# Substitutions in a nanobody designed against a PaaI family thioesterase

The target was a PaaI family thioesterase from *Erysipelothrix*.

Target sequence: METNNSFMQHNGIEIVDVYEDYASTRVNFSNELTNYYGFFHGGVYFTLADSAAGLASRSNGANYVTLNANINFMKAVKSGYIYSKARVMSRTTKICVVNVDIFDDHDQLVNSGTYTMYRIK

Starting nanobody (numbered sequentially): QVQLVETGGGLVQPGGSLRLSCTASGYPLIFHETNWVRQAPGKGLEWLSGISQGGGNTYYVDSVKGRFTISRDNAKNTLYLQMNSLQPDDTAVYFCARARLDIKTSGTKYYWGQGTQVTVSS

This is the structural model for those sequences.
């Protein structure tokens, strides 16, 4: 089972670590990832966190897709890097709920959300 | 807790074979590149072989190509190093090592096992 994909590679999203019910991802700021105002595009936060939620949910050997996400964008970032910490909060037969926090390069919380992962196999 | 435990070392005569095992706990091996590294007496660490996440690619230093084979059993969460045609200069402590990323530098850090001794002598 491959743990990364072409969309992560294309956007420069790197896997920091994966272990039981946990994953962390990281991305450097670049001009290719900016919104109109020169900050990290909101889609980058989603992709960074969704990739970590996917990795954390799959840590039990099953496959998951994202069913739903609730995301709070708290602080804009225009330099350095951002990184995620994803933790599985609960698992049922079909559902894995993952909390994901994103931090800037000074370890300040800049984004937080809940990712509901649906088991497909 | 992430742990790596190596087994299968021992004493063998020149020309002999050994198979080393590295069993991981706390994470599935398939998420990470994992490597075999050795340290001969009085020497530094020498990278020998690696297997990519997912297992699609294997890599070897030139000195062990054709003699050593890295493989992985995902069901047992175990990495293997088959070592053939062993020579006295293969004597070392053998470690398996799992890479991770340093968040601040984007450089590579490792989790290490305790190592297993391989001694090749006539």
């Amino acid at each position: 089972m491959e743990t990364n994909n072409s969309f992560m590679q294309h956007n420069g999203i790197e896997i920091v670590d994966v272990y039981e019910d946990y994953a962390s991802t990281r991305v450097n700021f670049s001009n290719e990832l900016t919104n109109y105002y020169g900050f990290f595009h909101g889609g980058v936060y989603f992709t960074l966190a969704d990739s970590a939620a996917g990795l954390a949910s799959r840590s039990n050997g099953a496959n998951y897709v994202t069913l739903n996400a609730n995301i709070n964008f708290m602080k804009a970032v225009k330099s350095g890097y951002i990184y995620s910490k994803a933790r599985v909060m609960s698992r049922t037969t079909k559902i894995c709920v993952v909390n994901v926090d994103i931090f800037d390069d000074h370890d300040q919380l800049v984004n937080s959300g809940t990712y509901t992962m649906y088991r497909i196999k | 807790q992430v742990q790596l435990v190596e087994t299968g070392g021992g004493l063998v005569q020149p020309g002999g074979s050994l198979r080393l095992s590295c069993t991981a706990s706390g994470y599935p091996l398939i998420f990470h590149e994992t490597n075999w590294v050795r340290q001969a007496p009085g020497k530094g660490l020498e990278w020998l072989s690696g297997i990519s996440q997912g297992g699609g690619n294997t890599y070897y230093v030139d000195s062990v190509k054709g003699r050593f084979t890295i493989s992985r059993d995902n069901a047992k969460n175990t990495l293997y190093l088959q070592m053939n045609s062993l020579q006295p200069d293969d004597t070392a402590v053998y470690f398996c090592a799992r890479a991770r990323l340093d968040i601040k530098t984007s450089g590579t850090k490792y989790y290490w096992g305790q190592g297993t001794q391989v001694t090749v002598s006539s």

All structures and effects on binding reported here came from computational prediction, not from laboratory measurement.

## 1. L29M

The binder with L29M was predicted to bind more avidly than the starting design and became the baseline. Neither leucine nor methionine at this CDR1 position touched the target consistently. Elsewhere, binder His32 and Leu101 lost their packing on target Asp17 and Arg26, respectively, so the contacts did not explain the gain.

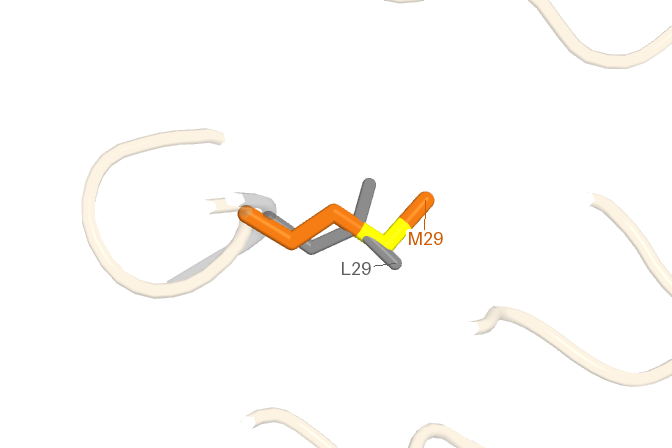
L29M, with the old side chain gray and the new one orange; target residues, otherwise blue, are too distant to appear. Throughout, dashed lines are the polar contacts of just the one model drawn; the discussion ignores those that don't recur across predictions.

## 2. R98Y

The binder bearing R98Y was modelled to engage the target far less tightly than the baseline. Arg98, in CDR3, had formed a salt bridge with target Asp17, whereas the mutant could not be placed with confidence. A neutral tyrosine cannot pair with the carboxylate's charge, which probably accounted for the loss.

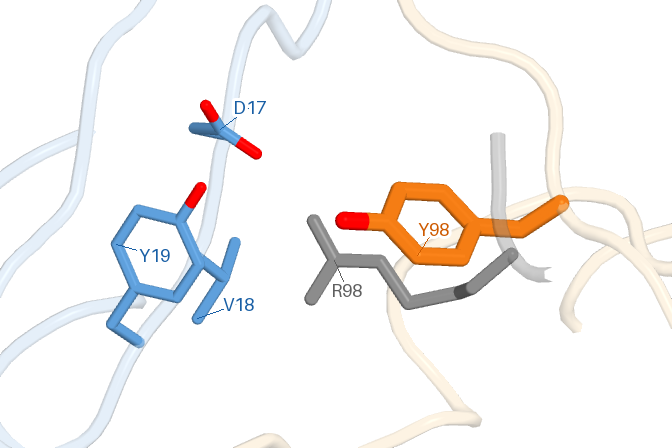
R98Y beside target Asp17, Val18 and Tyr19.

## 3. F31H

Of the baseline and the F31H mutant, the better predicted binder was by far the baseline. Phe31, in CDR1, had rested against target Val18 and the helix residues Leu55 and Arg58. With histidine, no reliable binding mode emerged, suggesting that a smaller, more polar ring could not sustain this partly hydrophobic contact in this background.

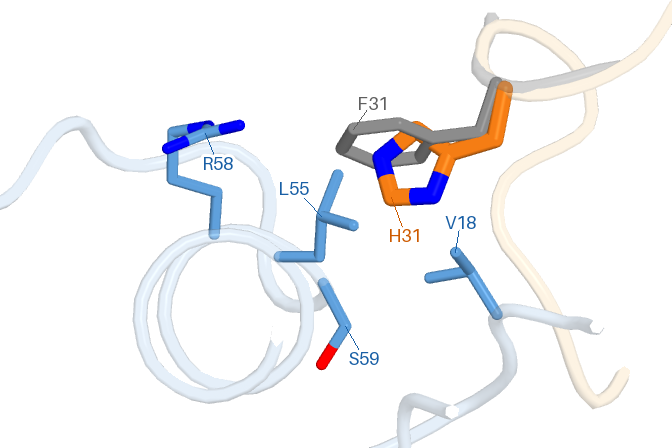
F31H overlaid on the baseline pose, with target Val18, Leu55, Arg58 and Ser59.

## 4. L101P

The L101P mutant, set against the baseline, was a much weaker predicted binder. Leu101, in CDR3, had lain against target Glu14 and Val16 and formed a backbone-to-backbone hydrogen bond with the latter. The mutant's placement was uncertain. Proline lacks an amide hydrogen and restricts the backbone, and either property could have disrupted pairing with this strand.

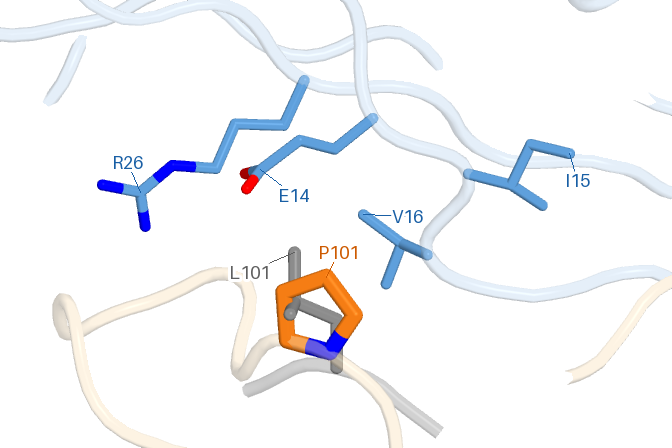
L101P beside target Glu14, Ile15, Val16 and Arg26.

## 5. I103V

Versus the baseline, I103V was predicted to bind about equally well and was not retained. Ile103, in CDR3, had contacted target Val16, Tyr81 and Tyr83, with its backbone hydrogen-bonded to Arg26. Valine lost only Tyr81 and added packing on Arg26, while binder Leu101 reached target Ile15. The smaller β-branched side chain thus appeared sufficient.

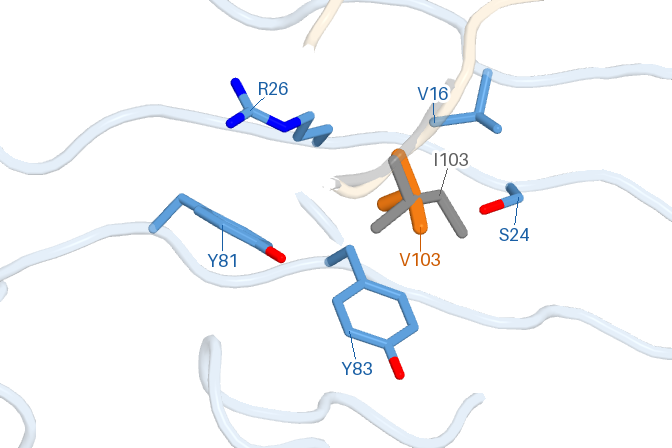
I103V among target Val16, Arg26, Tyr81 and Tyr83.

## 6. I103L

I103L marked a large predicted regression from the baseline. Isoleucine's packing on target Val16, Tyr81 and Tyr83 gave way to a complex too uncertain to interpret. Since leucine matches isoleucine in size and valine had been tolerated, the site probably depended on β-branching as well as hydrophobicity.

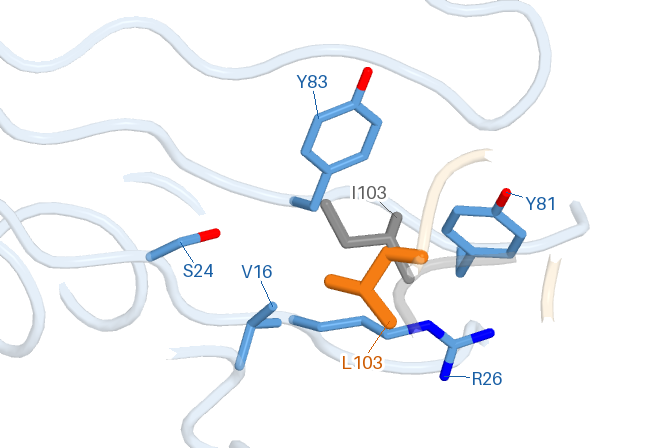
I103L overlaid on the baseline pose, with target Val16, Tyr81 and Tyr83.

## 7. F31Y

The binder with F31Y was expected to bind less avidly than the baseline. Tyrosine kept target Val18 and Leu55, added Thr3, and replaced packing on Arg58 with a hydrogen bond. Binder Pro28, His32 and Gln53 gained contacts, but Val2 left target Tyr19 and binder Tyr111 lost its hydrogen bond to target Asp17. Accommodating the hydroxyl may have shifted the interface unfavorably.

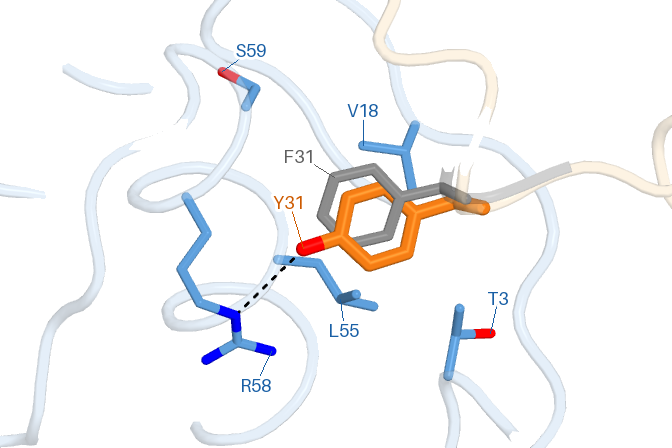
F31Y near target Thr3, Val18, Leu55 and Arg58.

## 8. R100N/I103F

The binder bearing R100N/I103F was computed to engage the target far less tightly than the baseline, and had no dependable pose. In CDR3, asparagine removed a positive side chain that had lain against target Asp17, while phenylalanine introduced a bulky ring where isoleucine had met Val16, Tyr81 and Tyr83. Either substitution could have been responsible.

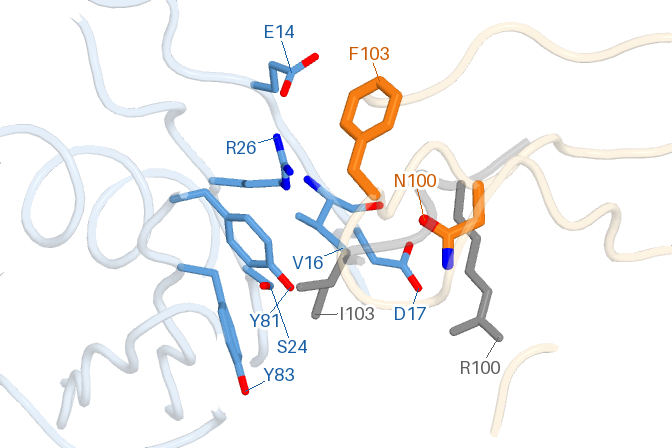
R100N/I103F overlaid on the baseline pose, with target Val16, Asp17, Tyr81 and Tyr83.

## 9. Y27L/I103G

Between the baseline and Y27L/I103G, the prediction strongly favored the baseline. Tyr27, in CDR1, had packed against target Tyr19, and leucine removed that aromatic pairing. Glycine removed the side chain facing target Val16, Tyr81 and Tyr83 and may have loosened CDR3. The mutant could not be positioned reliably, and the two effects were inseparable.

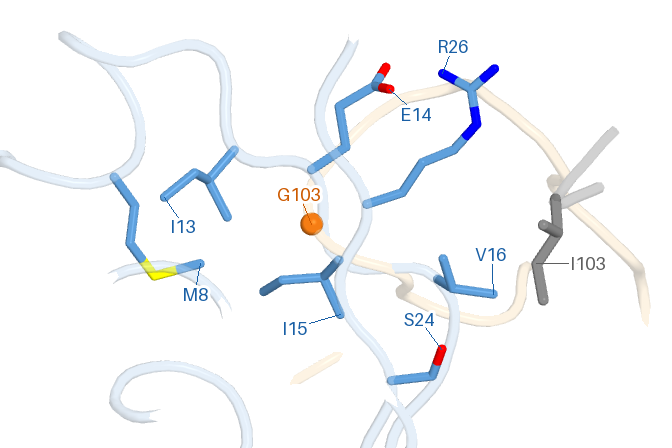
I103G overlaid on the baseline pose, with target Glu14, Val16, Ser24 and Arg26.

## 10. P28R

Set against the baseline, P28R was a stronger predicted binder and was carried forward with L29M. Pro28, in CDR1, had touched target Ser59, whereas arginine lay against Asn60 in the adjoining loop. Binder Phe31 meanwhile lost target Arg58. Longer reach or release of proline's backbone constraint might explain the improvement.

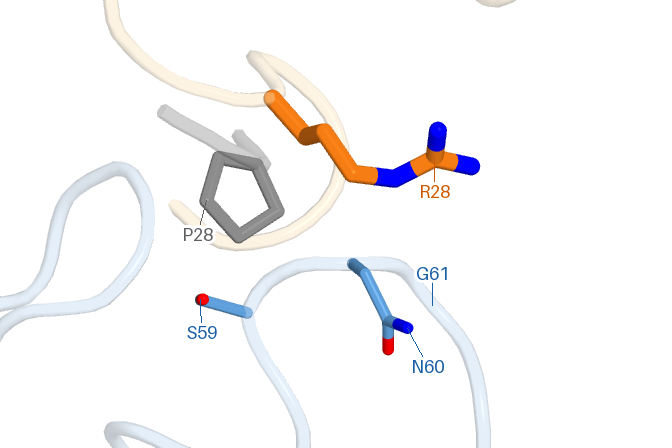
P28R beside target Ser59, Asn60 and Gly61.

## 11. R28Y

Versus the new baseline, R28Y was predicted to bind worse. Tyrosine retained target Asn60 and added Ser59, while binder Lys104 gained a salt bridge to target Asp107 and binder Tyr111 packed against target Asp17. These added contacts did not explain the decline.

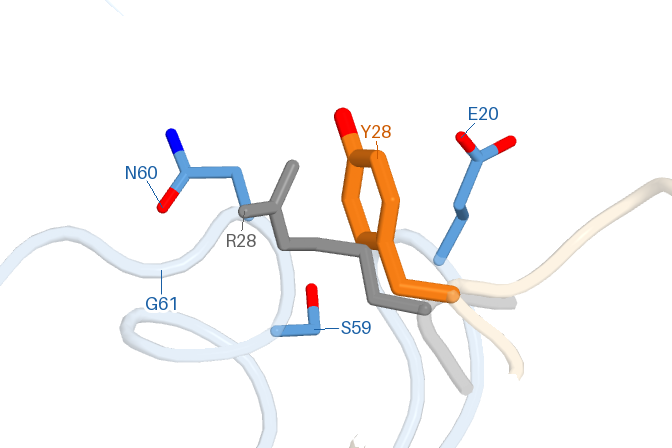
R28Y near target Glu20, Ser59 and Asn60.

## 12. F31H

F31H, now in the L29M/P28R background, brought essentially no predicted change from the baseline and was not adopted. Here Phe31 had rested only on target Ser59; histidine grazed Arg58, and binder Tyr111 gained packing on target Asp17. Phenylalanine was less engaged than in the baseline for mutant 3, so there was perhaps less to lose.

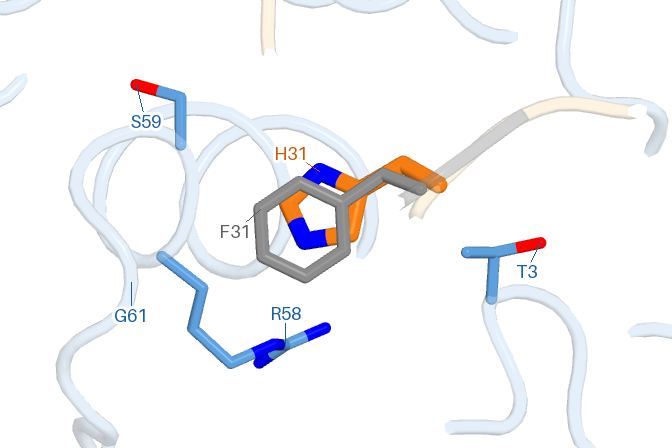
F31H near target Thr3, Arg58 and Ser59.

## 13. L101S

The binder with L101S was expected to bind far less avidly than the baseline, and no trustworthy complex was obtained. Unlike proline, serine could in principle preserve ordinary backbone pairing with target Val16. The result therefore suggested that leucine's side-chain packing on Glu14 and Val16 mattered in itself.

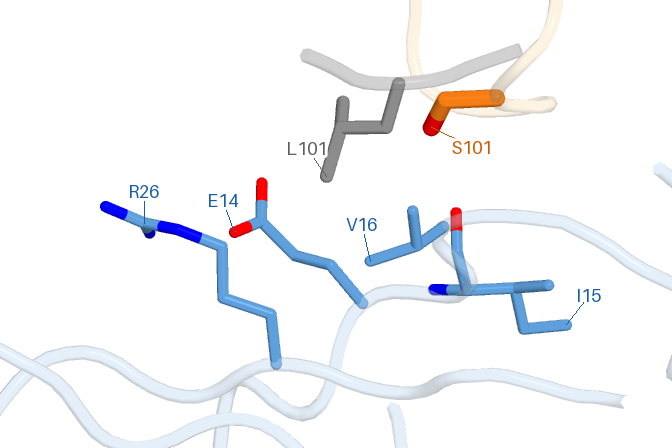
L101S overlaid on the baseline pose, with target Glu14, Ile15 and Val16.

## 14. Y27R

The binder bearing Y27R was modelled to engage the target much less tightly than the baseline. Arginine still met target Tyr19, and binder Phe31 and Gln53 gained contacts. However, binder Val2 and Arg28 lost target Tyr19 and Asn60, respectively, and the backbone hydrogen bond between binder Gly26 and target Glu20 disappeared. The aromatic ring had probably helped to position CDR1.

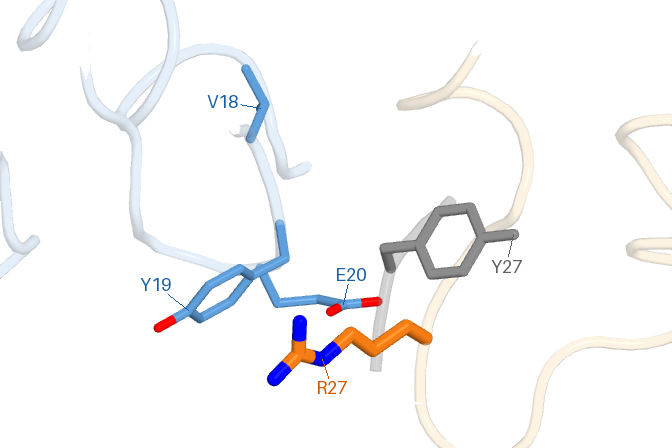
Y27R beside target Val18, Tyr19 and Glu20.

## 15. R28L/H32M

Of the baseline and R28L/H32M, the better predicted binder was the mutant, which became the baseline. Leu28 kept the contact with target Asn60. Also in CDR1, Met32 gave up histidine's hydrogen bond to the target Val18 backbone but extended its packing from Val18 to Ile15 and Asp17. Binder Phe31 regained target Arg58. Flexible, nonpolar methionine may have fitted the strand better, although neither substitution was tested alone.

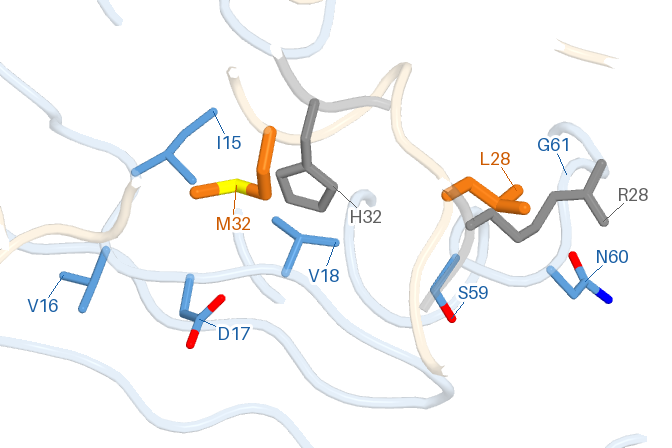
R28L/H32M with target Ile15, Asp17, Val18 and Asn60.

## 16. K104N

The K104N mutant, set against this baseline, was a roughly equivalent predicted binder and was not kept. In CDR3, lysine's salt bridge with target Asp107 was exchanged for a hydrogen bond from asparagine to target Tyr81. One polar contact may have compensated for the other.

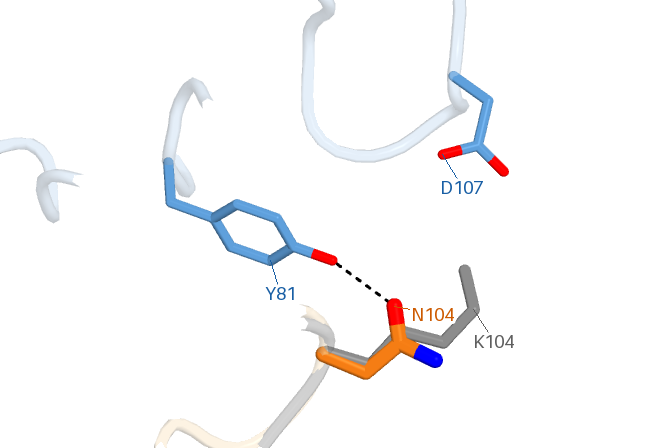
K104N with target Tyr81 and Asp107.

## 17. F31Y

Versus the baseline, F31Y was again predicted to bind worse. Tyrosine kept the packing on target Thr3, Val18, Arg58 and Ser59 and hydrogen-bonded to the Arg58 backbone. However, its own backbone no longer bonded to Thr3, and contact with target Met1 was lost. As in mutant 7, the new hydrogen bond apparently did not repay the accompanying losses.

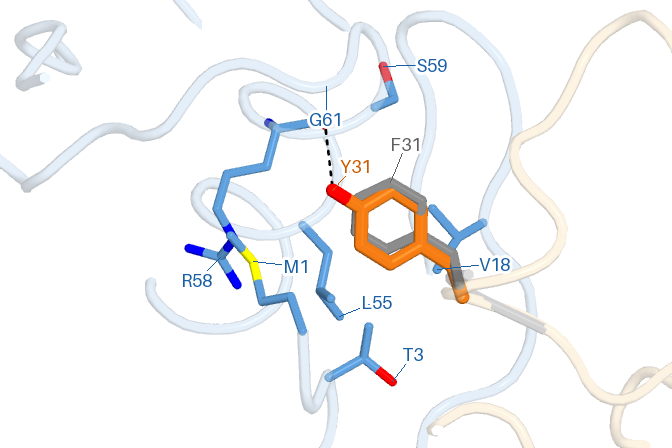
F31Y among target Met1, Thr3, Val18, Arg58 and Ser59.

## The resulting design and the target's preferences

The best design carried P28L/L29M/H32M relative to the starting nanobody. It was predicted to bind far better than the start, with moderate confidence in the modelled interface.

Final sequence: QVQLVETGGGLVQPGGSLRLSCTASGYLMIFMETNWVRQAPGKGLEWLSGISQGGGNTYYVDSVKGRFTISRDNAKNTLYLQMNSLQPDDTAVYFCARARLDIKTSGTKYYWGQGTQVTVSS

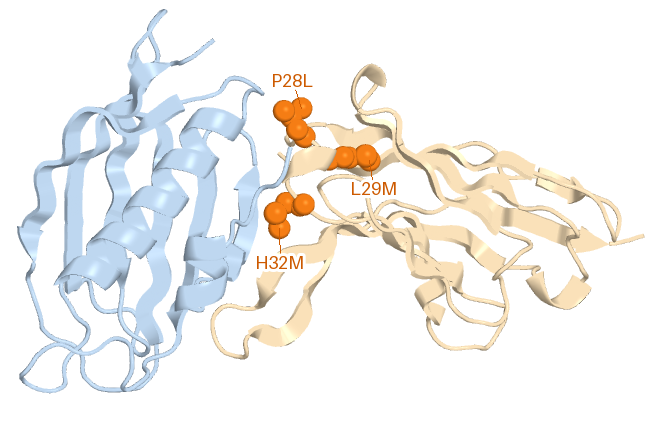
The final complex, with the target pale blue, the binder pale orange and the side chains changed by P28L/L29M/H32M as orange spheres.

The predictions favored a binder that covered the target strand from Glu14 to Tyr19 with both CDR3 and CDR1. In CDR3, they favored Arg98 for pairing with target Asp17, Leu101 for packing and backbone bonding at target Val16, and a β-branched isoleucine or valine at position 103 against target Val16 and Tyr83. Position 104 accepted lysine or asparagine.

In CDR1, they favored aromatic Tyr27 against target Tyr19, Phe31 between strand and helix, and Met29 for reasons the contacts left unclear. Arginine improved on proline at position 28, and the nonpolar pair Leu28 and Met32 did better still.

The predictions disfavored tyrosine at binder positions 28, 31 and 98, arginine at 27, proline or serine at 101, and leucine at 103, as well as both double mutants that replaced Ile103. Histidine at 31 was tolerated in only one of two backgrounds, and additional contacts alone were no assurance of stronger predicted binding.